# Fitting a two-helix binder to ribosomal protein uS4

A protein surface that mixes positive charges with exposed hydrocarbon poses a chemical problem: a binder must cover the greasy parts without stranding charged or polar groups away from water. Our site is such a surface, formed by helices and loops of small ribosomal subunit protein uS4 from the Parcubacteria group. The sequence may represent just one domain.

Target sequence: MRVSCKTCRRFNISVCGREKCALRRKPYPPGIHGRDKRRRREGTEYSKQLHEKQVVRFSYGLSEGQFRGYVKRALAGHGGDVIKKLVESLEMRLDNIVYRLGFAPTRAMARQLVAHGHFSVDDKRVFVPSYKVRVGQKISICERSQAKGTFTNLDITLKKQQTPQWLSLDPAKREGMVGALPNIEDMVRLFNIKSIIEYYSR

Starting binder, a 71-residue minibinder: QEEEELEAFYRKMDEEFDVWYRKNLAEHDKLLAKLKADPKASEEDIEDIKRQKEIVKEEWADDQEYRRENQ

This is the structural model for those sequences.
Amino acid sequence: MRVSCKTCRRFNISVCGREKCALRRKPYPPGIHGRDKRRRREGTEYSKQLHEKQVVRFSYGLSEGQFRGYVKRALAGHGGDVIKKLVESLEMRLDNIVYRLGFAPTRAMARQLVAHGHFSVDDKRVFVPSYKVRVGQKISICERSQAKGTFTNLDITLKKQQTPQWLSLDPAKREGMVGALPNIEDMVRLFNIKSIIEYYSR
Amino acid sequence: QEEEELEAFYRKMDEEFDVWYRKNLAEHDKLLAKLKADPKASEEDIEDIKRQKEIVKEEWADDQEYRRENQ
């Protein structure tokens, strides 16, 4: 499904997957008064919580049921930091890690590539984008996939790729490794995770 | 009107996941059939794909339950 940058601005959510999404330049609804005034009431606590939830959900490309499932499991955990559990559940998805390593340009493409069997975790093929990768596991492109046109320009991309500190990348081998758990503080800085938890705790 | 349009966009995205789940489960079944017919395939290989299939089934069941509750 092709999505215009106008859609991203209308919903204040980057749903197009483009690096140059217009939302980054004009983070307000389209129209004469979109920057300072909105036709609907912004600022209701529910409406703000809903918006924050959708921002994160779309960032990871998840259905509502998938996302709700992650939040419910994080809330049900005994003795745990709910924010930490939620961030780890989202970030440790194989499709997300494929994206962060630079093997795919968007999480949507990463999901498609994983589902088509292009990736292995510790040399075993994994077809499930939601597969939970663990610390110490190696991510690689399956041997028979290496020559496919999907990965034609990958070497150039990987040489320029900057990965988060908790991931390591060997561009020559086209391999990644999960060296640590995700950095919670980077995620809390980008997303209002607390609001999301409140939305589902009502 | 904007809220209705946004809600329709979300619904369309969620419905596309049903098609995806069906395809993904079918691919797991094809792979299992291939592995079971392959004398070189280990029982561990077969069990690994079964575990992956169960992950997909659980996610799909969660989505179906959510949609029933919110239709």

All structures here are computed, and every verdict on binding comes from a predicted score for the interface, with nothing measured.

The binder's first helix runs from the target's Phe11 and Phe58 to its Pro129 and Phe127. The second returns along the target's Lys124–Ser130 loop and reaches its Ser63–Arg68 stretch. Each mutant is compared with the baseline, the best design so far, and all changes are in the binder.

## 1. N24Q

N24Q gives a large predicted loss. Asn24, in the first helix, only grazes the target's Ala115 and Phe127. Glutamine keeps the amide and adds a methylene, yet the mutant has no reliable docked position. Such faint original contacts do not explain the result.

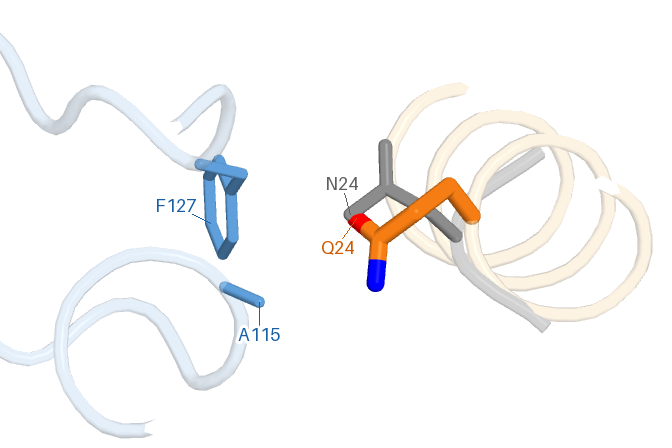
N24Q overlaid on the earlier pose near target Ala115 and Phe127, with the old side chain gray, the new one orange and target residues blue. Each close-up shows one of several predicted models, with close polar atoms joined by dashes; a bond that most other predictions lack is treated as absent in the text.

## 2. I55Q

I55Q scores below the baseline. Ile55, in the second helix, rests against the target's Val128, and with glutamine the complex cannot be placed confidently. A polar amide is probably a poor substitute for branched hydrocarbon beside a valine.

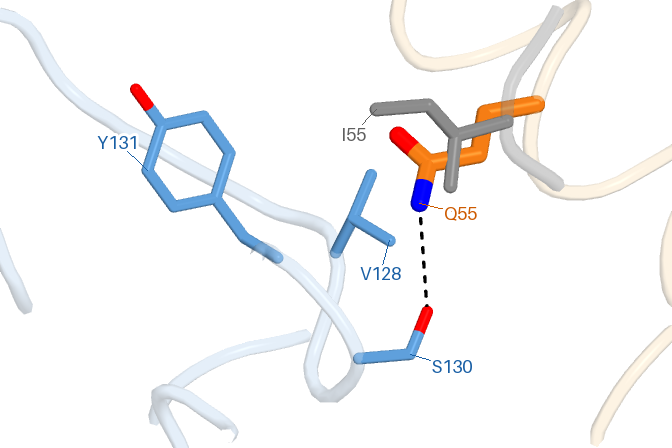
I55Q with target Val128, Ser130 and Tyr131.

## 3. N24K

N24K is far inferior by the score. Lysine replaces the small amide near the target's Ala115 and Phe127, and the docking is again uncertain. Both longer side chains fare badly in this binder, though there is no dependable structure to show why.

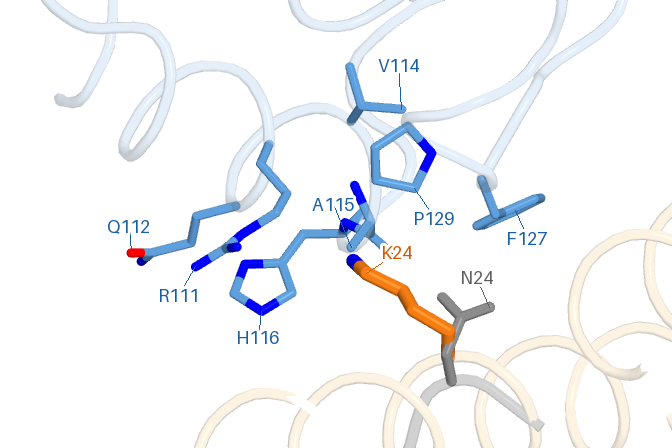
N24K overlaid on the earlier pose, among target residues including Arg111, Ala115, Phe127 and Pro129.

## 4. E59R and Y66M

Together, E59R and Y66M score far below the baseline. In the second helix, Glu59 hydrogen-bonds to the target's Ser130, while Tyr66 lies against its Glu64, Gly65 and Arg68. The mutant reverses a charge, removes a ring and yields no trustworthy pose. Either change could be responsible.

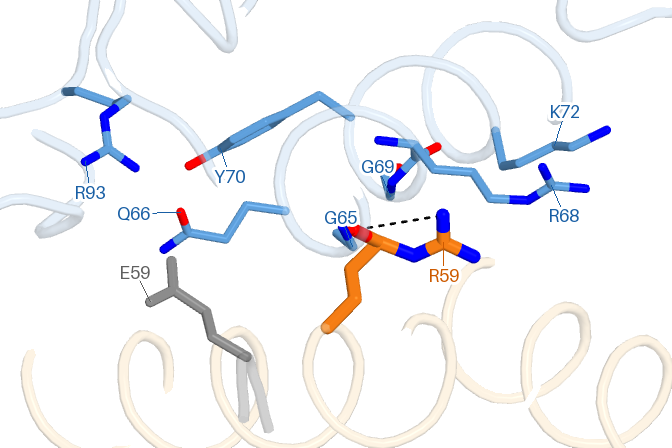
E59R in the double mutant, with target residues including Gln66, Tyr70 and Arg93.

## 5. E59K

E59K alone brings a large predicted loss. Lysine cannot accept the hydrogen bond from the target's Ser130, and it brings positive charge toward the target's Arg93. No convincing pose emerges. Charge reversal here could therefore account for the previous result too, although that does not clear Y66M.

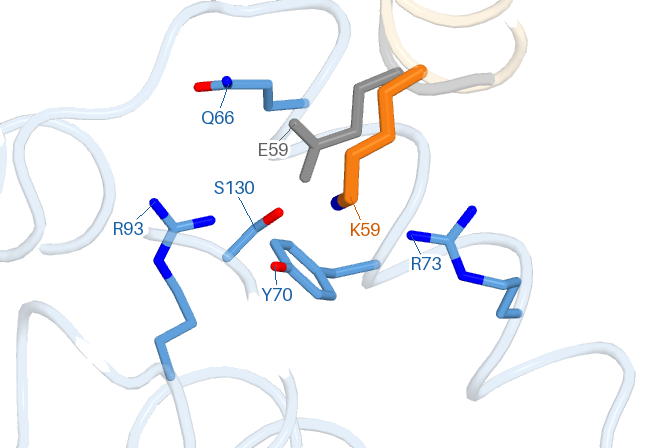
E59K overlaid on the earlier pose, with target residues including Arg73, Arg93 and Ser130.

## 6. L6V and V56L

The pair L6V and V56L is much inferior by the score. Leu6 in the first helix touches the target's Phe11, and Val56 in the second touches its Val128. Both positions stay hydrophobic, but the docking becomes uncertain. Shape may matter as well as greasiness, though we cannot tell at which position.

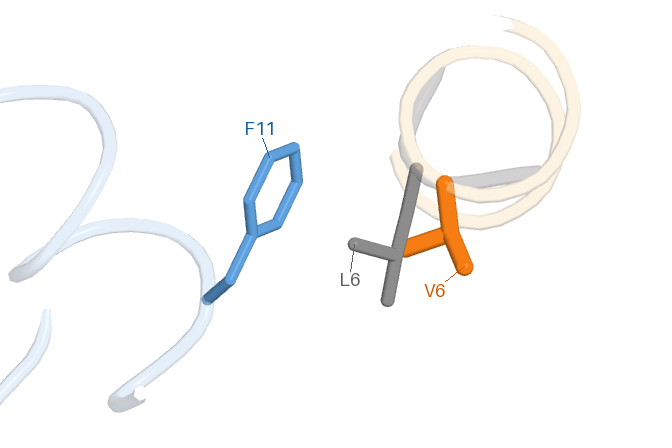
L6V in the double mutant, overlaid on the earlier pose beside target Phe11.

## 7. M13E

M13E produces a large predicted gain. Met13, in the first helix, lies against the target's Met1 and Phe58, whereas Glu13 forms a salt bridge with its Arg57. Pairing that positive charge plausibly suits the spot better than hydrophobic contact alone.

Other contacts adjust. The binder's Tyr10 trades packing on target Gln54 and Phe58 for a hydrogen bond to Gln54. Its Glu5 switches from target Arg10 to Lys37, and its Glu59 gains a salt bridge with target Arg93. M13E is carried forward into the baseline.

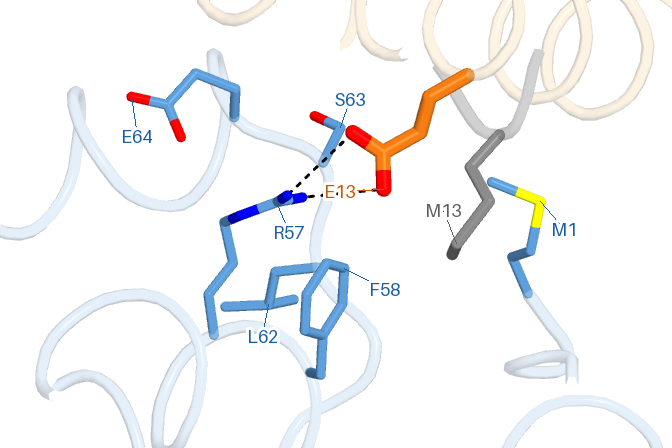
M13E with target residues including Met1, Arg57 and Phe58.

## 8. D63L

With D63L, the design scores below the new baseline. Asp63, in the second helix, hydrogen-bonds to the target's Ser63 and sits against its Gly65 and Gln66. Leucine preserves the packing but cannot make the bond, which likely explains the loss. The binder's Tyr66 also loses touch with target Gly69 and Lys72.

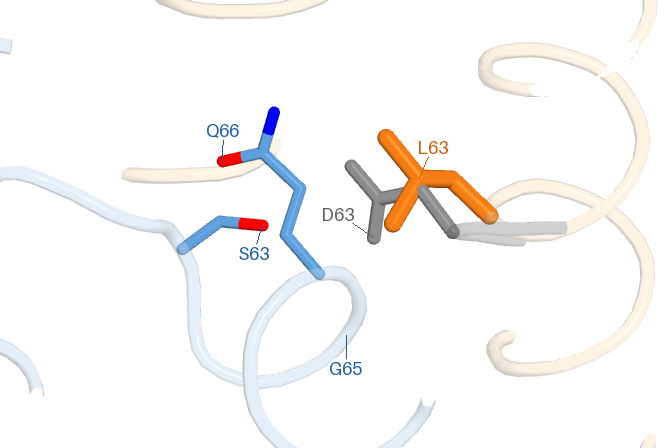
D63L with target Ser63, Gly65 and Gln66.

## 9. E2N and E5V

Combining E2N with E5V leads to a predicted loss. At the start of the first helix, Glu2 brushes the target's Lys37 and Arg41, and Glu5 forms a salt bridge with that lysine. Neither replacement holds a steady contact. The pose shifts, and the binder's Leu6 and Phe9 leave target Phe11. Negative charge may help position this end, but the two changes cannot be separated.

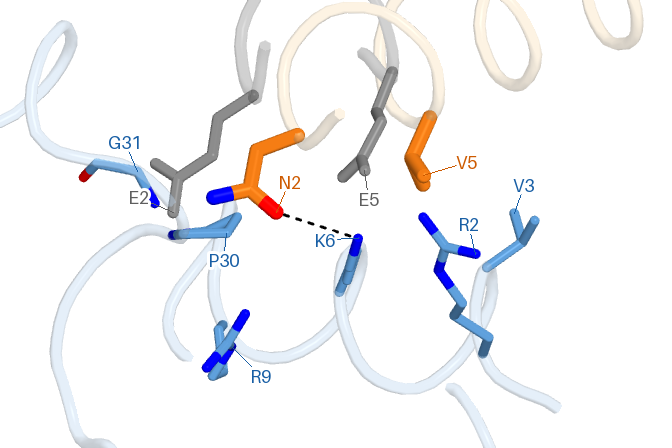
E2N and E5V, with the old binder overlaid on the new pose near target residues including Arg2, Lys6 and Arg9.

## 10. W20F and D48N

The mutant with W20F and D48N is superior by the score. Trp20, in the first helix, contacts the target's Pro129, while the smaller Phe20 also lies against its Arg111 and Ala115. In the second helix, Asp48 hardly reaches target Arg125, whereas Asn48 hydrogen-bonds to that residue's backbone. Unlike a carboxylate, an amide can donate a hydrogen bond as well as accept one.

The binder's Asn24 also gains a hydrogen bond to the backbone of target Phe127, although contacts with target Phe11 and the bridge from binder Glu5 to target Lys37 disappear. Better ring fit, backbone bonding or both may explain the gain. Both changes join M13E in the baseline.

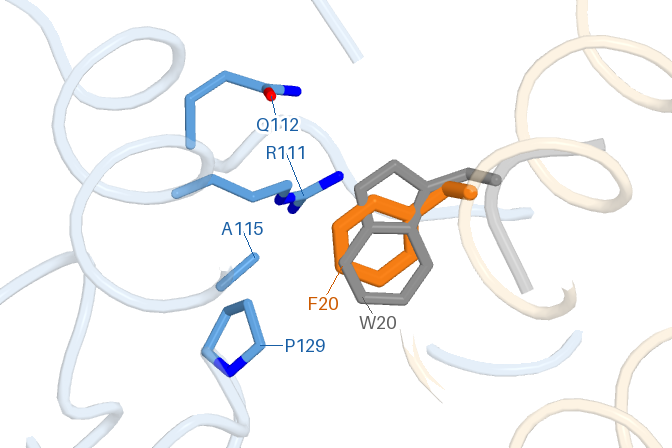
W20F in the double mutant, with target Arg111, Gln112, Ala115 and Pro129.

## 11. F17W

F17W scores about level with the baseline. Phe17, in the first helix, nestles against the target's Met1, Leu62, Ser63 and Arg111. Tryptophan keeps these neighbors and adds target Gln66, so there seems to be room for a larger ring but no reward. Phe17 stays.

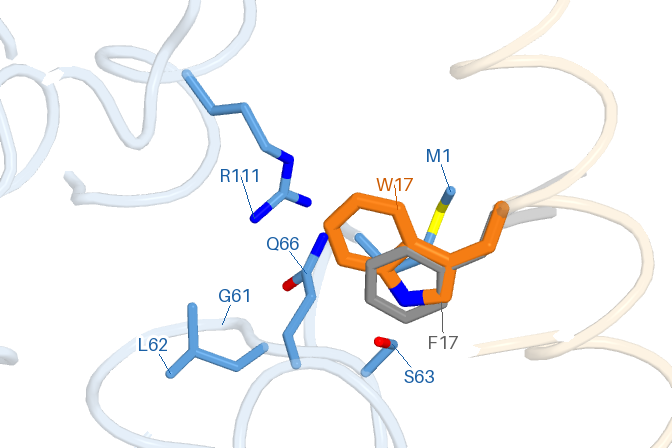
F17W with target residues including Met1, Leu62, Gln66 and Arg111.

## 12. N24Q

On the current baseline, N24Q makes no appreciable difference to the score. Asn24 now hydrogen-bonds to the backbone of target Phe127, and Gln24 does the same. The contrast with mutant 1 suggests that tolerance for a longer side chain depends on the rest of the interface. Asn24 is retained.

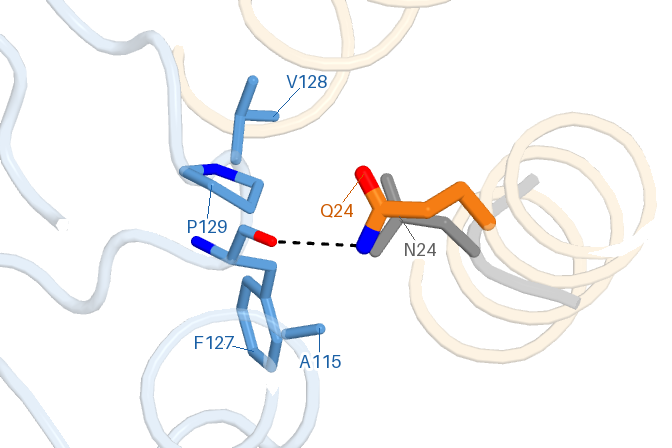
N24Q with target Ala115, Phe127, Val128 and Pro129.

## 13. E16P

E16P causes a large predicted loss. Glu16 only skims the target's Met1, and proline makes no lasting contact. However, proline lacks the backbone NH that a helix needs and may distort the first helix midway along. Consistent with this, the binder's Phe9 leaves target Phe58, and its Tyr10 loses the hydrogen bond to target Gln54.

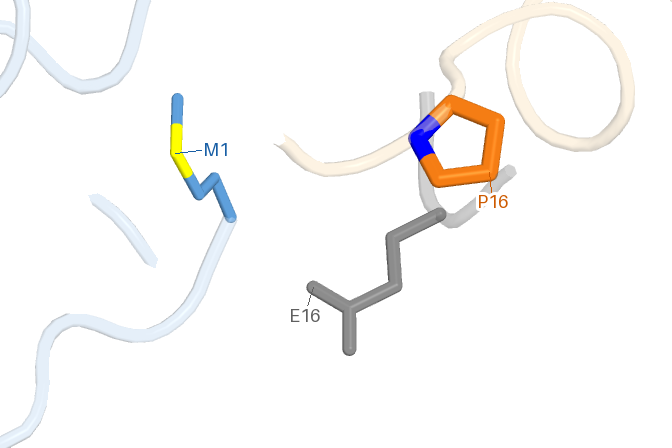
E16P beside target Met1.

## 14. L6K

By the score, L6K ties with the baseline. Leu6 no longer has a steady target contact, while Lys6 lies against target Phe11, presumably using its hydrocarbon stem. The binder's Phe9 regains that ring too. Restoring these contacts brings no evident benefit, and Leu6 remains.

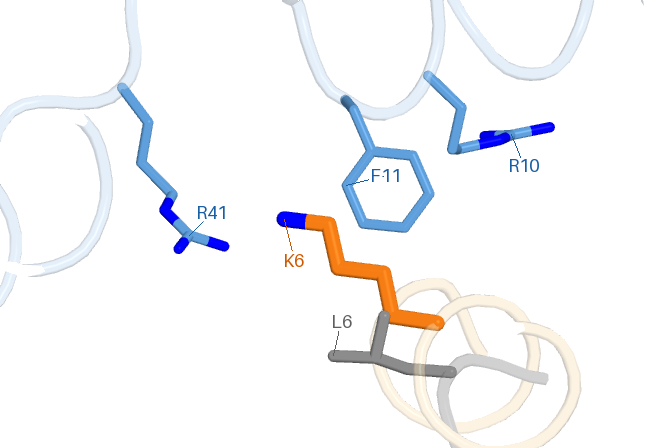
L6K with target Arg10, Phe11 and Arg41.

## 15. Q1M

Q1M leaves the score essentially unchanged. Neither glutamine nor methionine at the binder's nonhelical tip keeps contact with the target, so the added hydrophobicity apparently has nothing to cover. The change is not adopted.

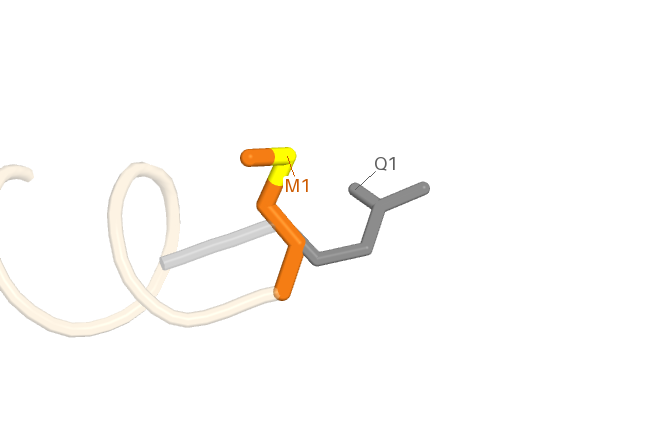
Q1M, with no target residue near enough to be drawn.

## 16. H28R and Y66T

H28R with Y66T is inferior by the score. Arg28 lies against the target's Phe127 from the first helix, as His28 does. Thr66 keeps the tyrosine's contacts with target Glu64 and Gly65 but misses Arg68. The binder's Val56 also leaves target Val128. Losing the broad ring is a plausible cause, but neither change is tested alone.

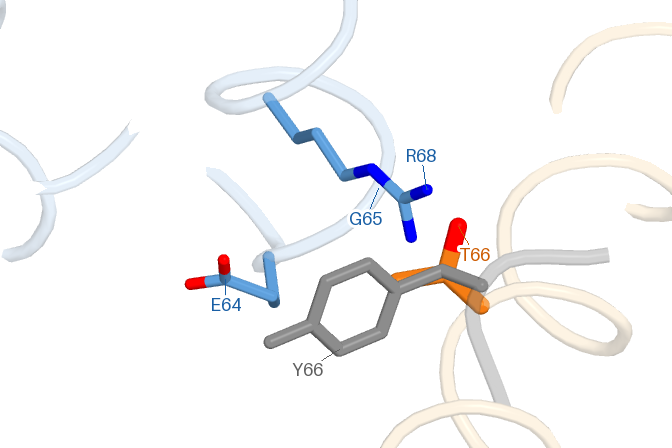
Y66T in the double mutant, with target Glu64, Gly65 and Arg68.

## The best design

Mutant 10, carrying M13E, W20F and D48N, is the best overall. It scores far above the starting binder, and its interface is predicted with confidence.

Final sequence: QEEEELEAFYRKEDEEFDVFYRKNLAEHDKLLAKLKADPKASEEDIENIKRQKEIVKEEWADDQEYRRENQ

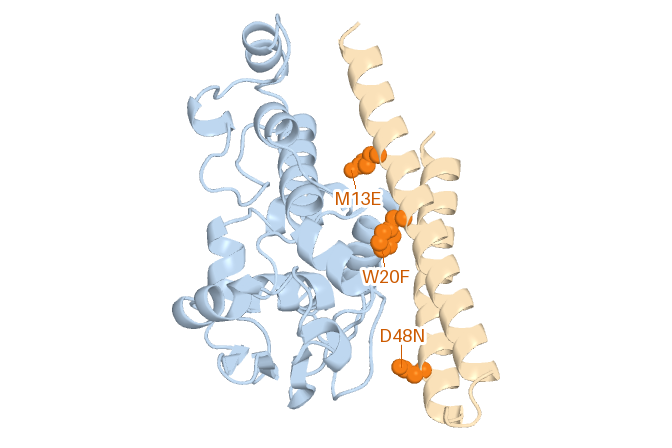
The final complex, with the target pale blue, the binder pale orange and side chains that differ from the start as orange spheres.

## What this target wants

The predictions favor acidic side chains with specific partners. The clearest case is binder Glu13 facing target Arg57. Binder Glu59 and Asp63 hydrogen-bond to target Ser130 and Ser63, respectively, and the replacements tried for them score lower.

They also favor well-fitted hydrophobic contacts. Binder position 17 accepts phenylalanine or tryptophan beside target Leu62 and Arg111, while Phe20 covers target Ala115 and Pro129. Binder Ile55 and Val56 meet target Val128, and Tyr66 reaches target Arg68.

Along the target's Arg125–Phe127 backbone, the favored design places the amides of Asn24, Asn48 and Gln52. The benefit of Asn48 is seen only together with Phe20, and Gln52 is never varied.

The predictions argue against positive charge at binder position 59, glutamine at 55, leucine at 63 and proline at 16. Lengthening residue 24 is risky, depending on its surroundings, and so is removing both acids at positions 2 and 5. Extra contacts alone, as with Trp17 or Lys6, need not improve predicted binding.